Scientist: The starting design is a 75-residue minibinder against a Bacillales protein annotated as DNA mismatch repair protein MutT, possibly just one domain of it. How does it sit?

Target: MHTKFWTLCLIKDGDRVLMIDRQHDDFTGFIPPGGKVEFPESFTAAAIREVKEETGLEVKNLQYKGIYEYVNPERMERYIIFNYLTTEFSGELLKNPAEGIPTWIALSDVPGLPMQASIRRRFPYLLKKGTFEIHVTWNESRGCEGDVSITVT

Starting binder: MDIFELIDNFDKPEVLEVIRRVRDFAEKEEDEEVVRKLFRRLAKRIKEEIKDPKELFEVLDNVDFLYDLFLKSFR

In silico complex, binder last:
């Protein structure tokens, strides 16, 4: 079994959210700060570290929002993203970050942004009360997503 | 045929198999620059081979997801 863990942390300030405008290679689009969990850190520690590295901000009081899973049974792979929301931050945005430009986006503008399908799918649940579980299977023989299940908890 | 030659020469019906082989190569490759070059070249070739905009978006979205997984794991 091959399992990896990531974090994603949406930072909200009133009616705006902080996203990374990716300008890396041929892959673009907006994504909240996040990244791989490195042994032996906790999930919240990883989320805080990734926010600092990618945006320059210090965050605290992360609200757990749930998990997003990508599961490929044929390859025995499971990727799990732990998702957080916070409104408590301090510091100044990085001006010239390597991975992409941290940008405050009005919530009303978010639907029009280019985003990975996995980010767009989970975005409403990041803002709702409660927690979510989103489970996505990959159908290797068809080369596409199989079942997608969403559970609000 | 090495992985870069495969990327340069596949036809559209082979695109999913090529993605799977690129993914297998990247899992074993320790050189981050090689992995970056591999995914960049794959994305360019996919843009050339797939004309339908909906299909192109879906395939590139999957490749983009894999790219994030592999490059963030090299840190």

Colleague: All structures and outcomes here are computed predictions, not assay measurements. The binder's fourth helix lies against the target's Trp6, Phe27, Tyr70, Tyr79 and Trp138. Its third helix also meets Phe27, its second forms salt bridges with the target's Arg75, Glu77 and Glu140, and its tail reaches the target's Gly34, Lys36 and Glu99.

Scientist: The first trial is Leu66 to Phe, in the binder's fourth helix. The leucine has no lasting contact with the target. What happens?

Colleague: The mutation is predicted to be very helpful, and it is carried forward. Phe66 nestles against the target's Tyr70, Tyr79 and Trp138. Its broad ring probably fills an aromatic pocket that leucine leaves open.

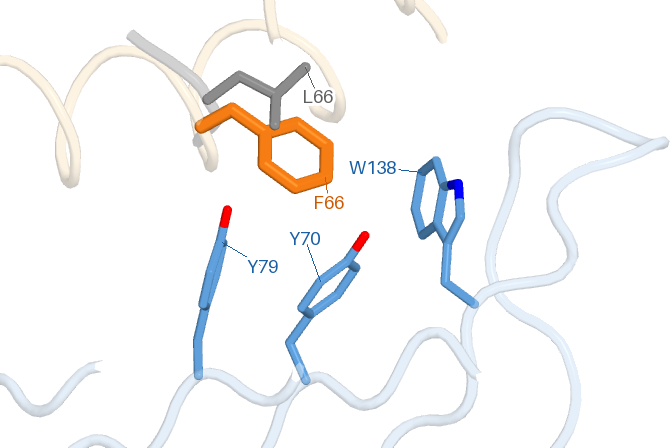
Leu66 to Phe beside the target's Tyr70, Tyr79 and Trp138, with the old side chain gray, the new one orange and target residues blue. Only one of the repeated predictions is pictured each time, with dashes for its possible hydrogen bonds; a bond that most other predictions lack is treated as absent in the text.

Scientist: On that new background, what about Ala43 to Tyr? This third-helix alanine touches the target's Asp26 and Phe27.

Colleague: That is predicted to be harmful. Tyrosine touches the same residues, but the binder's Phe39 and Val63 lose their hold on Phe27. The bulky ring likely crowds its neighbors away.

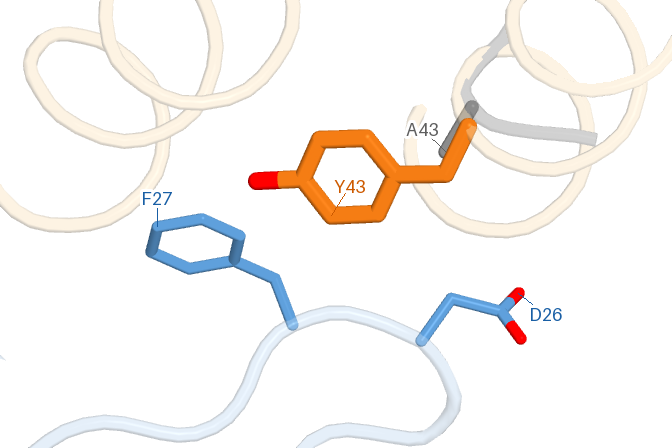
Ala43 to Tyr, with the target's Asp26 and Phe27.

Scientist: And Pro13 to Ser, in the second helix, where the proline makes no regular target contact?

Colleague: It is predicted to be harmless, with no gain, so proline stays. Serine doesn't engage the target either, which suggests the position matters little to the interface.

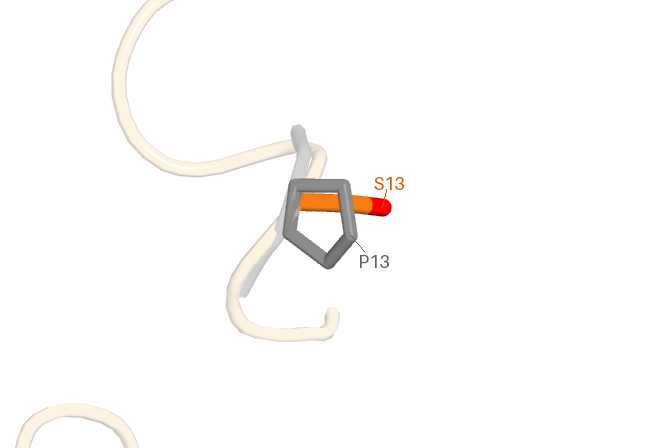
Pro13 to Ser, with no target residue near enough to draw.

Scientist: Glu27, in the same helix, forms a salt bridge with the target's Lys4 but sits near its like-charged Glu77. How does Glu27 to Arg fare?

Colleague: The reversal is predicted to be harmful. Arginine pairs with Glu77, but gives up Lys4 and comes near the target's positive Arg75, while the binder's Arg23 loses its own bridge to Glu77. On this mixed-charge surface, it seems to disrupt more than it adds.

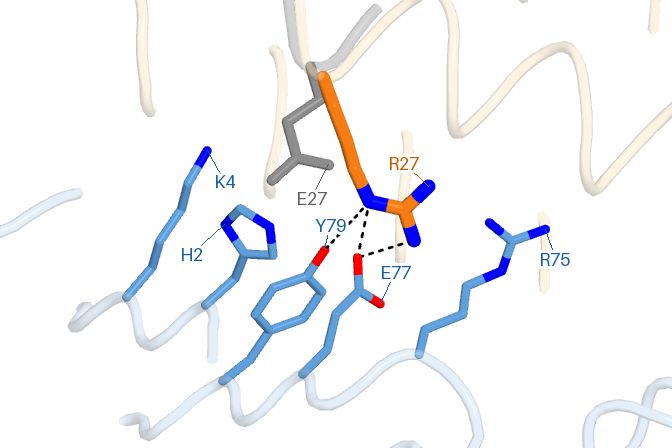
Glu27 to Arg, with the target's Lys4, Arg75, Glu77 and Tyr79.

Scientist: Asp68, in the fourth helix, has a salt bridge to the target's Arg22. What does Asp68 to Thr do?

Colleague: It is predicted to be helpful, and joins Phe66 in the best design so far. Threonine hydrogen-bonds to the target's Arg22 and Gln116. Elsewhere, the binder's Tyr67 gains a hydrogen bond to the target's His24, and the tail shifts to pair its backbone with the target's Lys36. A neutral hydroxyl may suit this spot because the binder's Asp64 already offers Arg22 a negative charge.

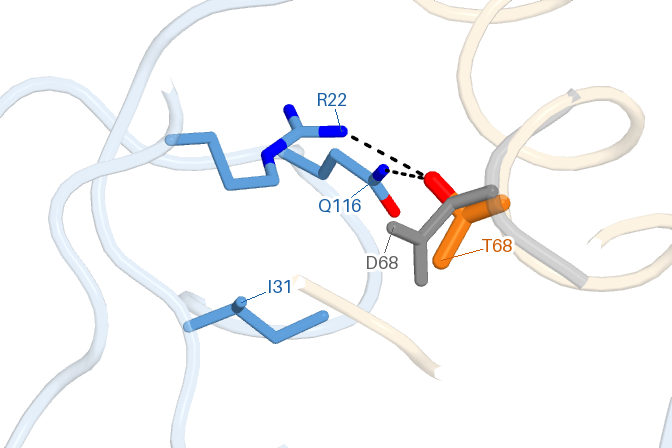
Asp68 to Thr, with the target's Arg22, Ile31 and Gln116.

Scientist: With both mutations in place, take Leu71 to Ile. This leucine, at the start of the tail, only grazes the target's His24 and Lys36.

Colleague: The swap is predicted to be neutral and isn't kept. Isoleucine makes no lasting contact, and the binder's Tyr67 slips off His24 without evident cost. Leucine's light touch probably contributes little.

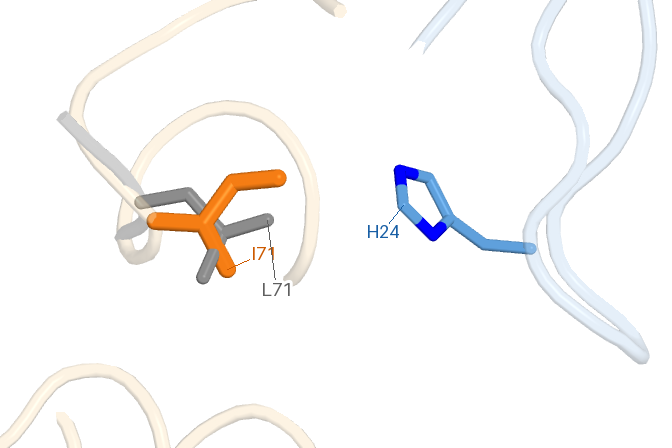
Leu71 to Ile, with the target's His24.

Scientist: What about the binder's Arg75 to Asn? This terminal residue touches the target's Glu54, forms a salt bridge with Glu99, and hydrogen-bonds to His24 through its backbone.

Colleague: Asparagine is predicted to be harmless, though no improvement. It keeps the backbone bond and the Glu54 contact but loses Glu99. A salt bridge at a mobile chain end may be worth little.

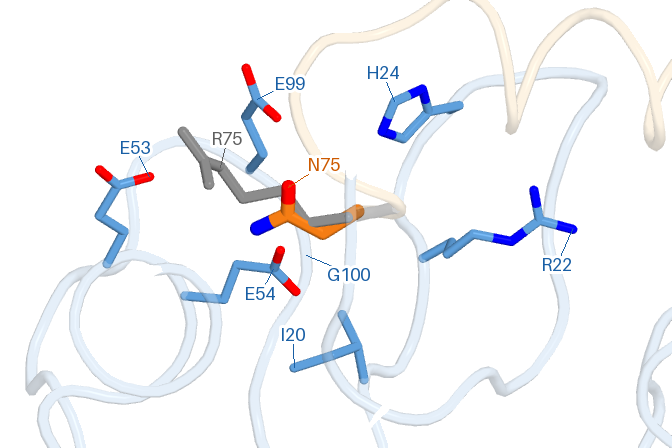
The binder's Arg75 to Asn, with the target's His24, Glu54 and Glu99.

Scientist: Back in the fourth helix, Phe66 lies against the target's Tyr70, Tyr79 and Trp138. How does Phe66 to Gln compare with the best design so far?

Colleague: It is predicted to be very harmful. Glutamine holds none of those rings steadily, and the binder's Arg23 loses its hydrogen bond to Tyr70. A flexible, polar side chain is presumably a poor filler for this pocket.

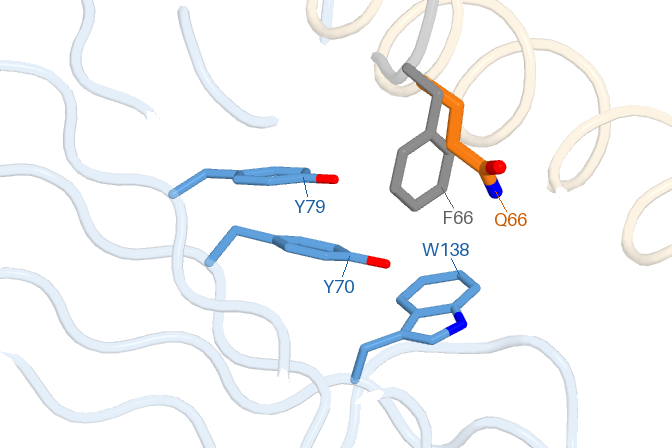
Phe66 to Gln, with the target's Tyr70, Tyr79 and Trp138.

Scientist: Its neighbor Phe65 rests on the target's Tyr70 and Ser118. And Phe65 to Val?

Colleague: This mutation is predicted to be harmful. Valine still touches Tyr70, but trades Ser118 for Gln116, and again the binder's Arg23 loses its bond to Tyr70. The smaller side chain likely covers less surface, and its branching is less favorable in a helix.

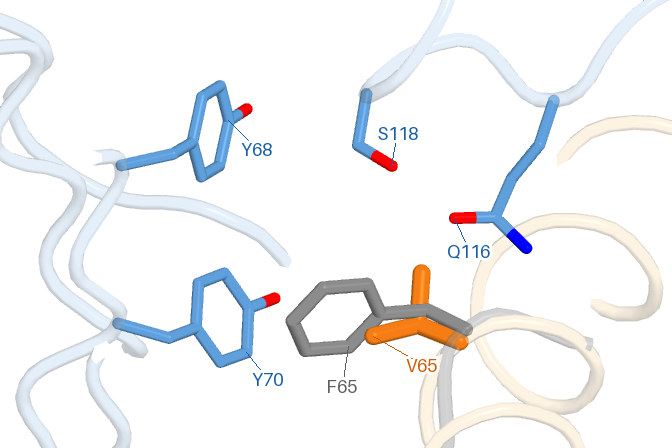
Phe65 to Val, with the target's Tyr70, Gln116 and Ser118.

Scientist: Now the binder's Arg75 to Lys, replacing the arginine that meets the target's His24, Glu54 and Glu99?

Colleague: Like asparagine, lysine is predicted to be neutral, so arginine stays. Only the backbone bond to His24 survives. All three residues share that bond, which suggests the side chain is secondary.

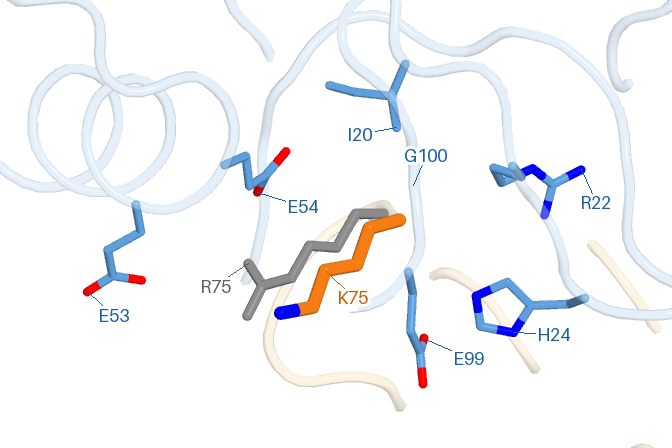
The binder's Arg75 to Lys, with the target's His24, Glu54 and Glu99.

Scientist: Tyr67, in the fourth helix, leans on the target's His24 and Phe27 and hydrogen-bonds to His24. What comes of Tyr67 to His?

Colleague: The mutation is predicted to be harmless, but brings no advance. Histidine loses the hydrogen bond while staying against both residues, so ring contact appears to matter more than the hydroxyl.

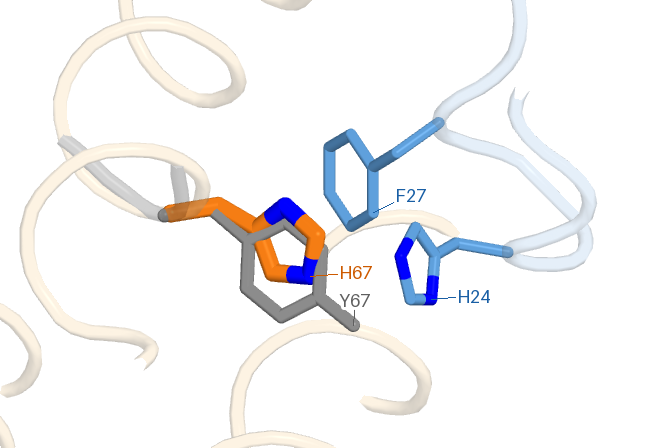
Tyr67 to His, with the target's His24 and Phe27.

Scientist: And Asp24 to Leu, in the second helix? The aspartate forms a salt bridge with the target's Arg75.

Colleague: This one is predicted to be neutral, and aspartate is retained. Leucine lies against that arginine instead, and the nonpolar contact may make up for the lost charge pair.

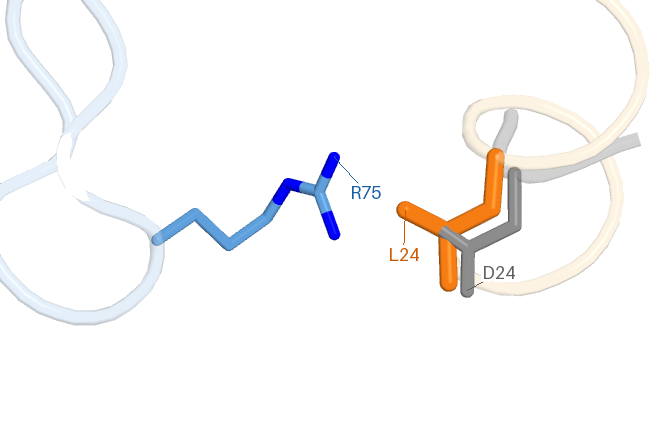
Asp24 to Leu, with the target's Arg75.

Scientist: What about Phe66 to Ile, where the ring sits among the target's Tyr70, Tyr79 and Trp138?

Colleague: Isoleucine is predicted to be very harmful. It touches only Trp138, leaving both tyrosines behind. Taken with leucine and glutamine, this suggests that being hydrophobic isn't enough, and that the pocket needs the reach and flat face of a ring.

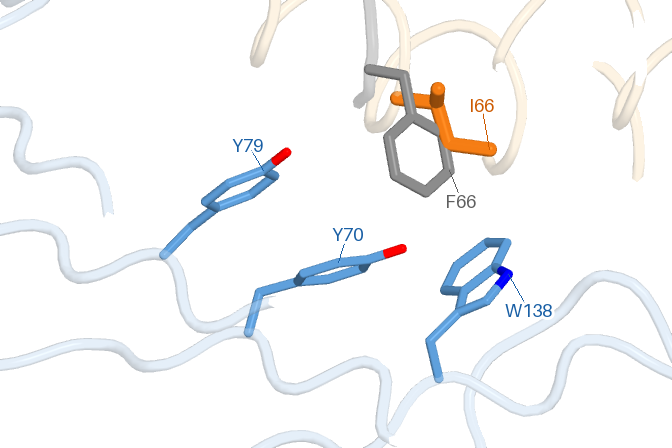
Phe66 to Ile, with the target's Tyr70, Tyr79 and Trp138.

Scientist: In the tail, Phe74 tucks against the target's Trp6, Leu8, Ile31, Gly34 and Gly35, with a backbone hydrogen bond to Gly34. How does Phe74 to Glu do?

Colleague: It is predicted to be harmful. Glutamate loses those contacts and ends up near the target's like-charged Glu38, and the binder's Arg75 comes away from its partners too. The phenylalanine probably anchors the tail in a nonpolar recess that disfavors a charge.

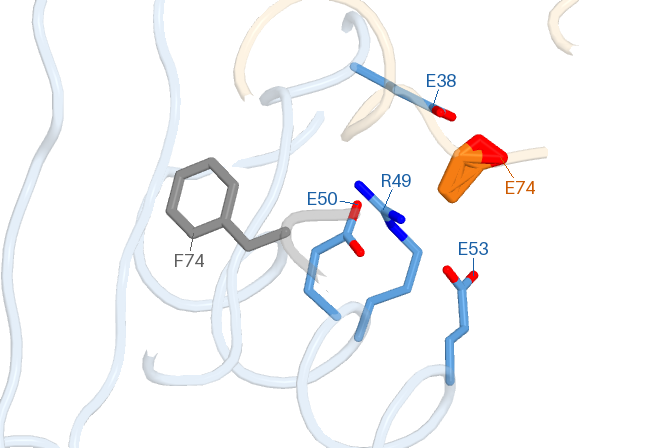
Phe74 to Glu, with the old binder laid onto the new pose and the target's Glu38, Arg49, Glu50 and Glu53 drawn.

Scientist: Consider Phe39 to His, in the third helix. The phenylalanine meets the target's Phe27.

Colleague: Histidine there is predicted to be harmful. It touches the target's Asp26 and Phe27, but the binder's Ala43 loses contact with both. The smaller, more polar ring may unsettle the hydrophobic cluster around Phe27.

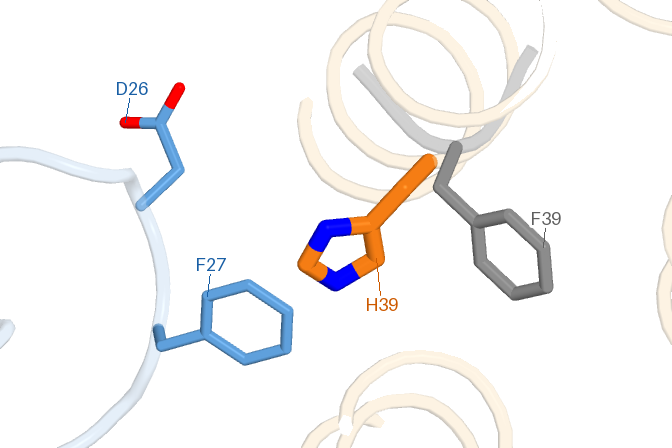
Phe39 to His, with the target's Asp26 and Phe27.

Scientist: Leu16, in the second helix, lies against the target's Gly143. What follows from Leu16 to Ser?

Colleague: The substitution is predicted to be harmful. Serine hydrogen-bonds to the backbone of the target's Arg142, but the Gly143 contact goes, as do distant bonds from the binder's Arg36 and Tyr67 to the target's His24. The new bond apparently doesn't repay the lost nonpolar bulk.

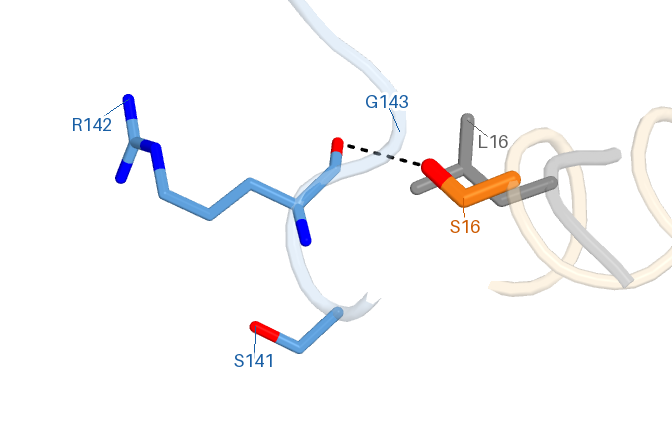
Leu16 to Ser, with the target's Ser141, Arg142 and Gly143.

Scientist: And Lys72 to Met? This tail lysine hydrogen-bonds to the target's Lys36, backbone to backbone.

Colleague: Methionine is predicted to be harmful. It settles against the target's Trp6, Gly34 and Gly35, but the backbone bond disappears and the binder's Tyr67 leaves His24. The oily side chain may pull the tail out of its favored position.

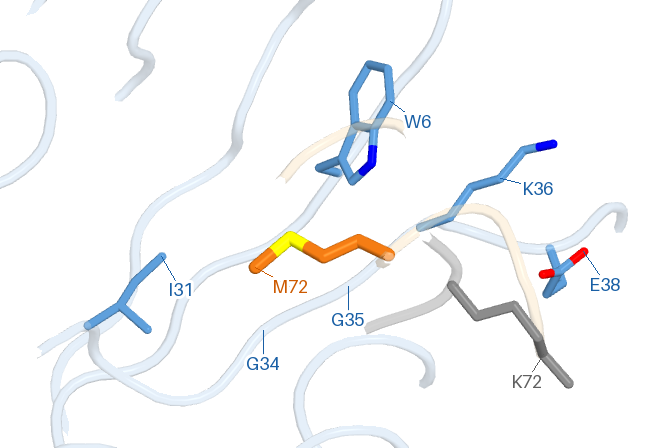
Lys72 to Met, with the target's Trp6, Gly34, Gly35 and Lys36.

Scientist: How about Phe74 to Tyr, at the ring lodged by the target's Trp6, Leu8, Ile31, Gly34 and Gly35?

Colleague: That is predicted to be harmless, without a gain, so phenylalanine stays. Tyrosine keeps most of those contacts and the Gly34 backbone bond, and adds hydrogen bonds to the target's Thr7 backbone and Glu54. Either ring seems to fill the recess, and the extra bonds may only offset the cost of burying polar groups.

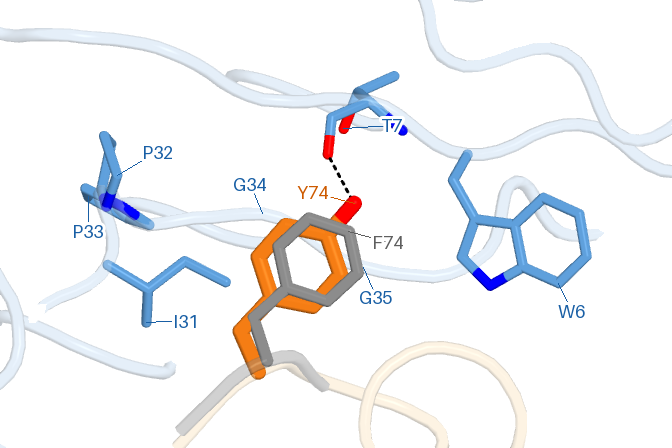
Phe74 to Tyr, with the target's Trp6, Thr7, Ile31, Pro33, Gly34 and Gly35.

Scientist: And Tyr67 to Asp, replacing the ring that contacts the target's His24 and Phe27?

Colleague: Aspartate is predicted to be very harmful. The binder can't be placed reliably, so there are no new contacts to trust. Since histidine is tolerated, the likely trouble is losing the ring, putting a negative charge beside Phe27, or both.

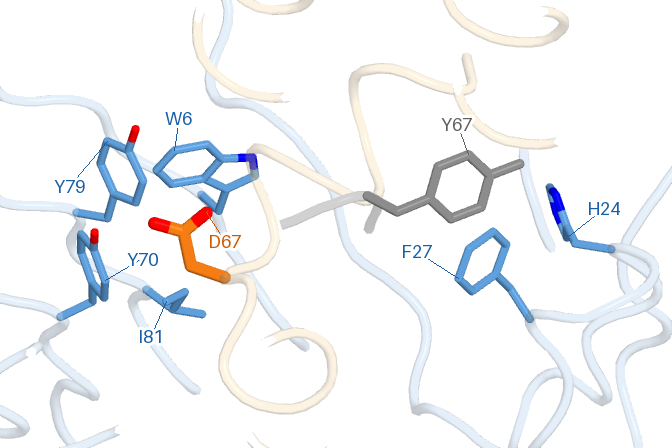
Tyr67 to Asp, with the variant laid onto the earlier design's pose near the target's Trp6, His24, Phe27 and Tyr79.

Scientist: Which design comes out best overall?

Colleague: The one carrying Leu66 to Phe and Asp68 to Thr. It is predicted to be far better than the start, with a confidently modelled interface.

Final binder: MDIFELIDNFDKPEVLEVIRRVRDFAEKEEDEEVVRKLFRRLAKRIKEEIKDPKELFEVLDNVDFFYTLFLKSFR

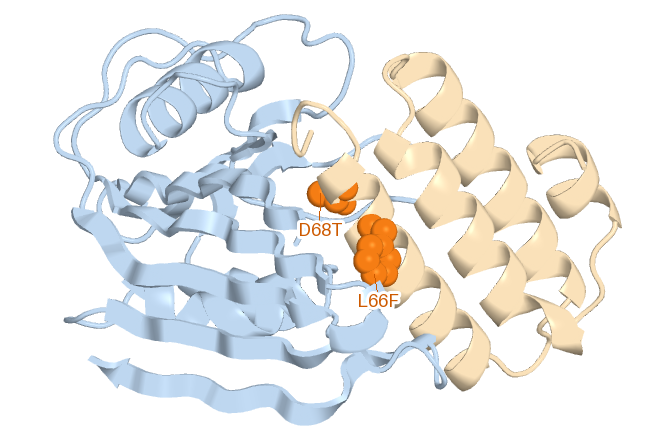
The whole final complex, with the target pale blue, the binder pale orange, and Phe66 and Thr68 as orange spheres.

Scientist: So what does this target want from a binder?

Colleague: The predictions favor aromatic rings on the fourth helix and tail. Position 66 does best with phenylalanine among the target's Tyr70, Tyr79 and Trp138, backed by the binder's Phe65. Position 67 takes tyrosine or histidine against the target's His24 and Phe27, and position 74 takes phenylalanine or tyrosine by the target's Leu8 and Ile31. At 68, threonine is favored over aspartate for meeting the target's Arg22 and Gln116.

Around that core, they favor keeping the binder's Phe39 and small Ala43 by the target's Phe27, along with the binder's Leu16, Glu27 and Lys72. Binder positions 13, 24, 71 and 75 tolerate the substitutions tried. What the predictions disfavor is a negative charge at 67 or 74, a smaller, non-aromatic side chain at 65 or 66, a bulky ring at 43, serine at 16, histidine at 39, arginine at 27 and methionine at 72.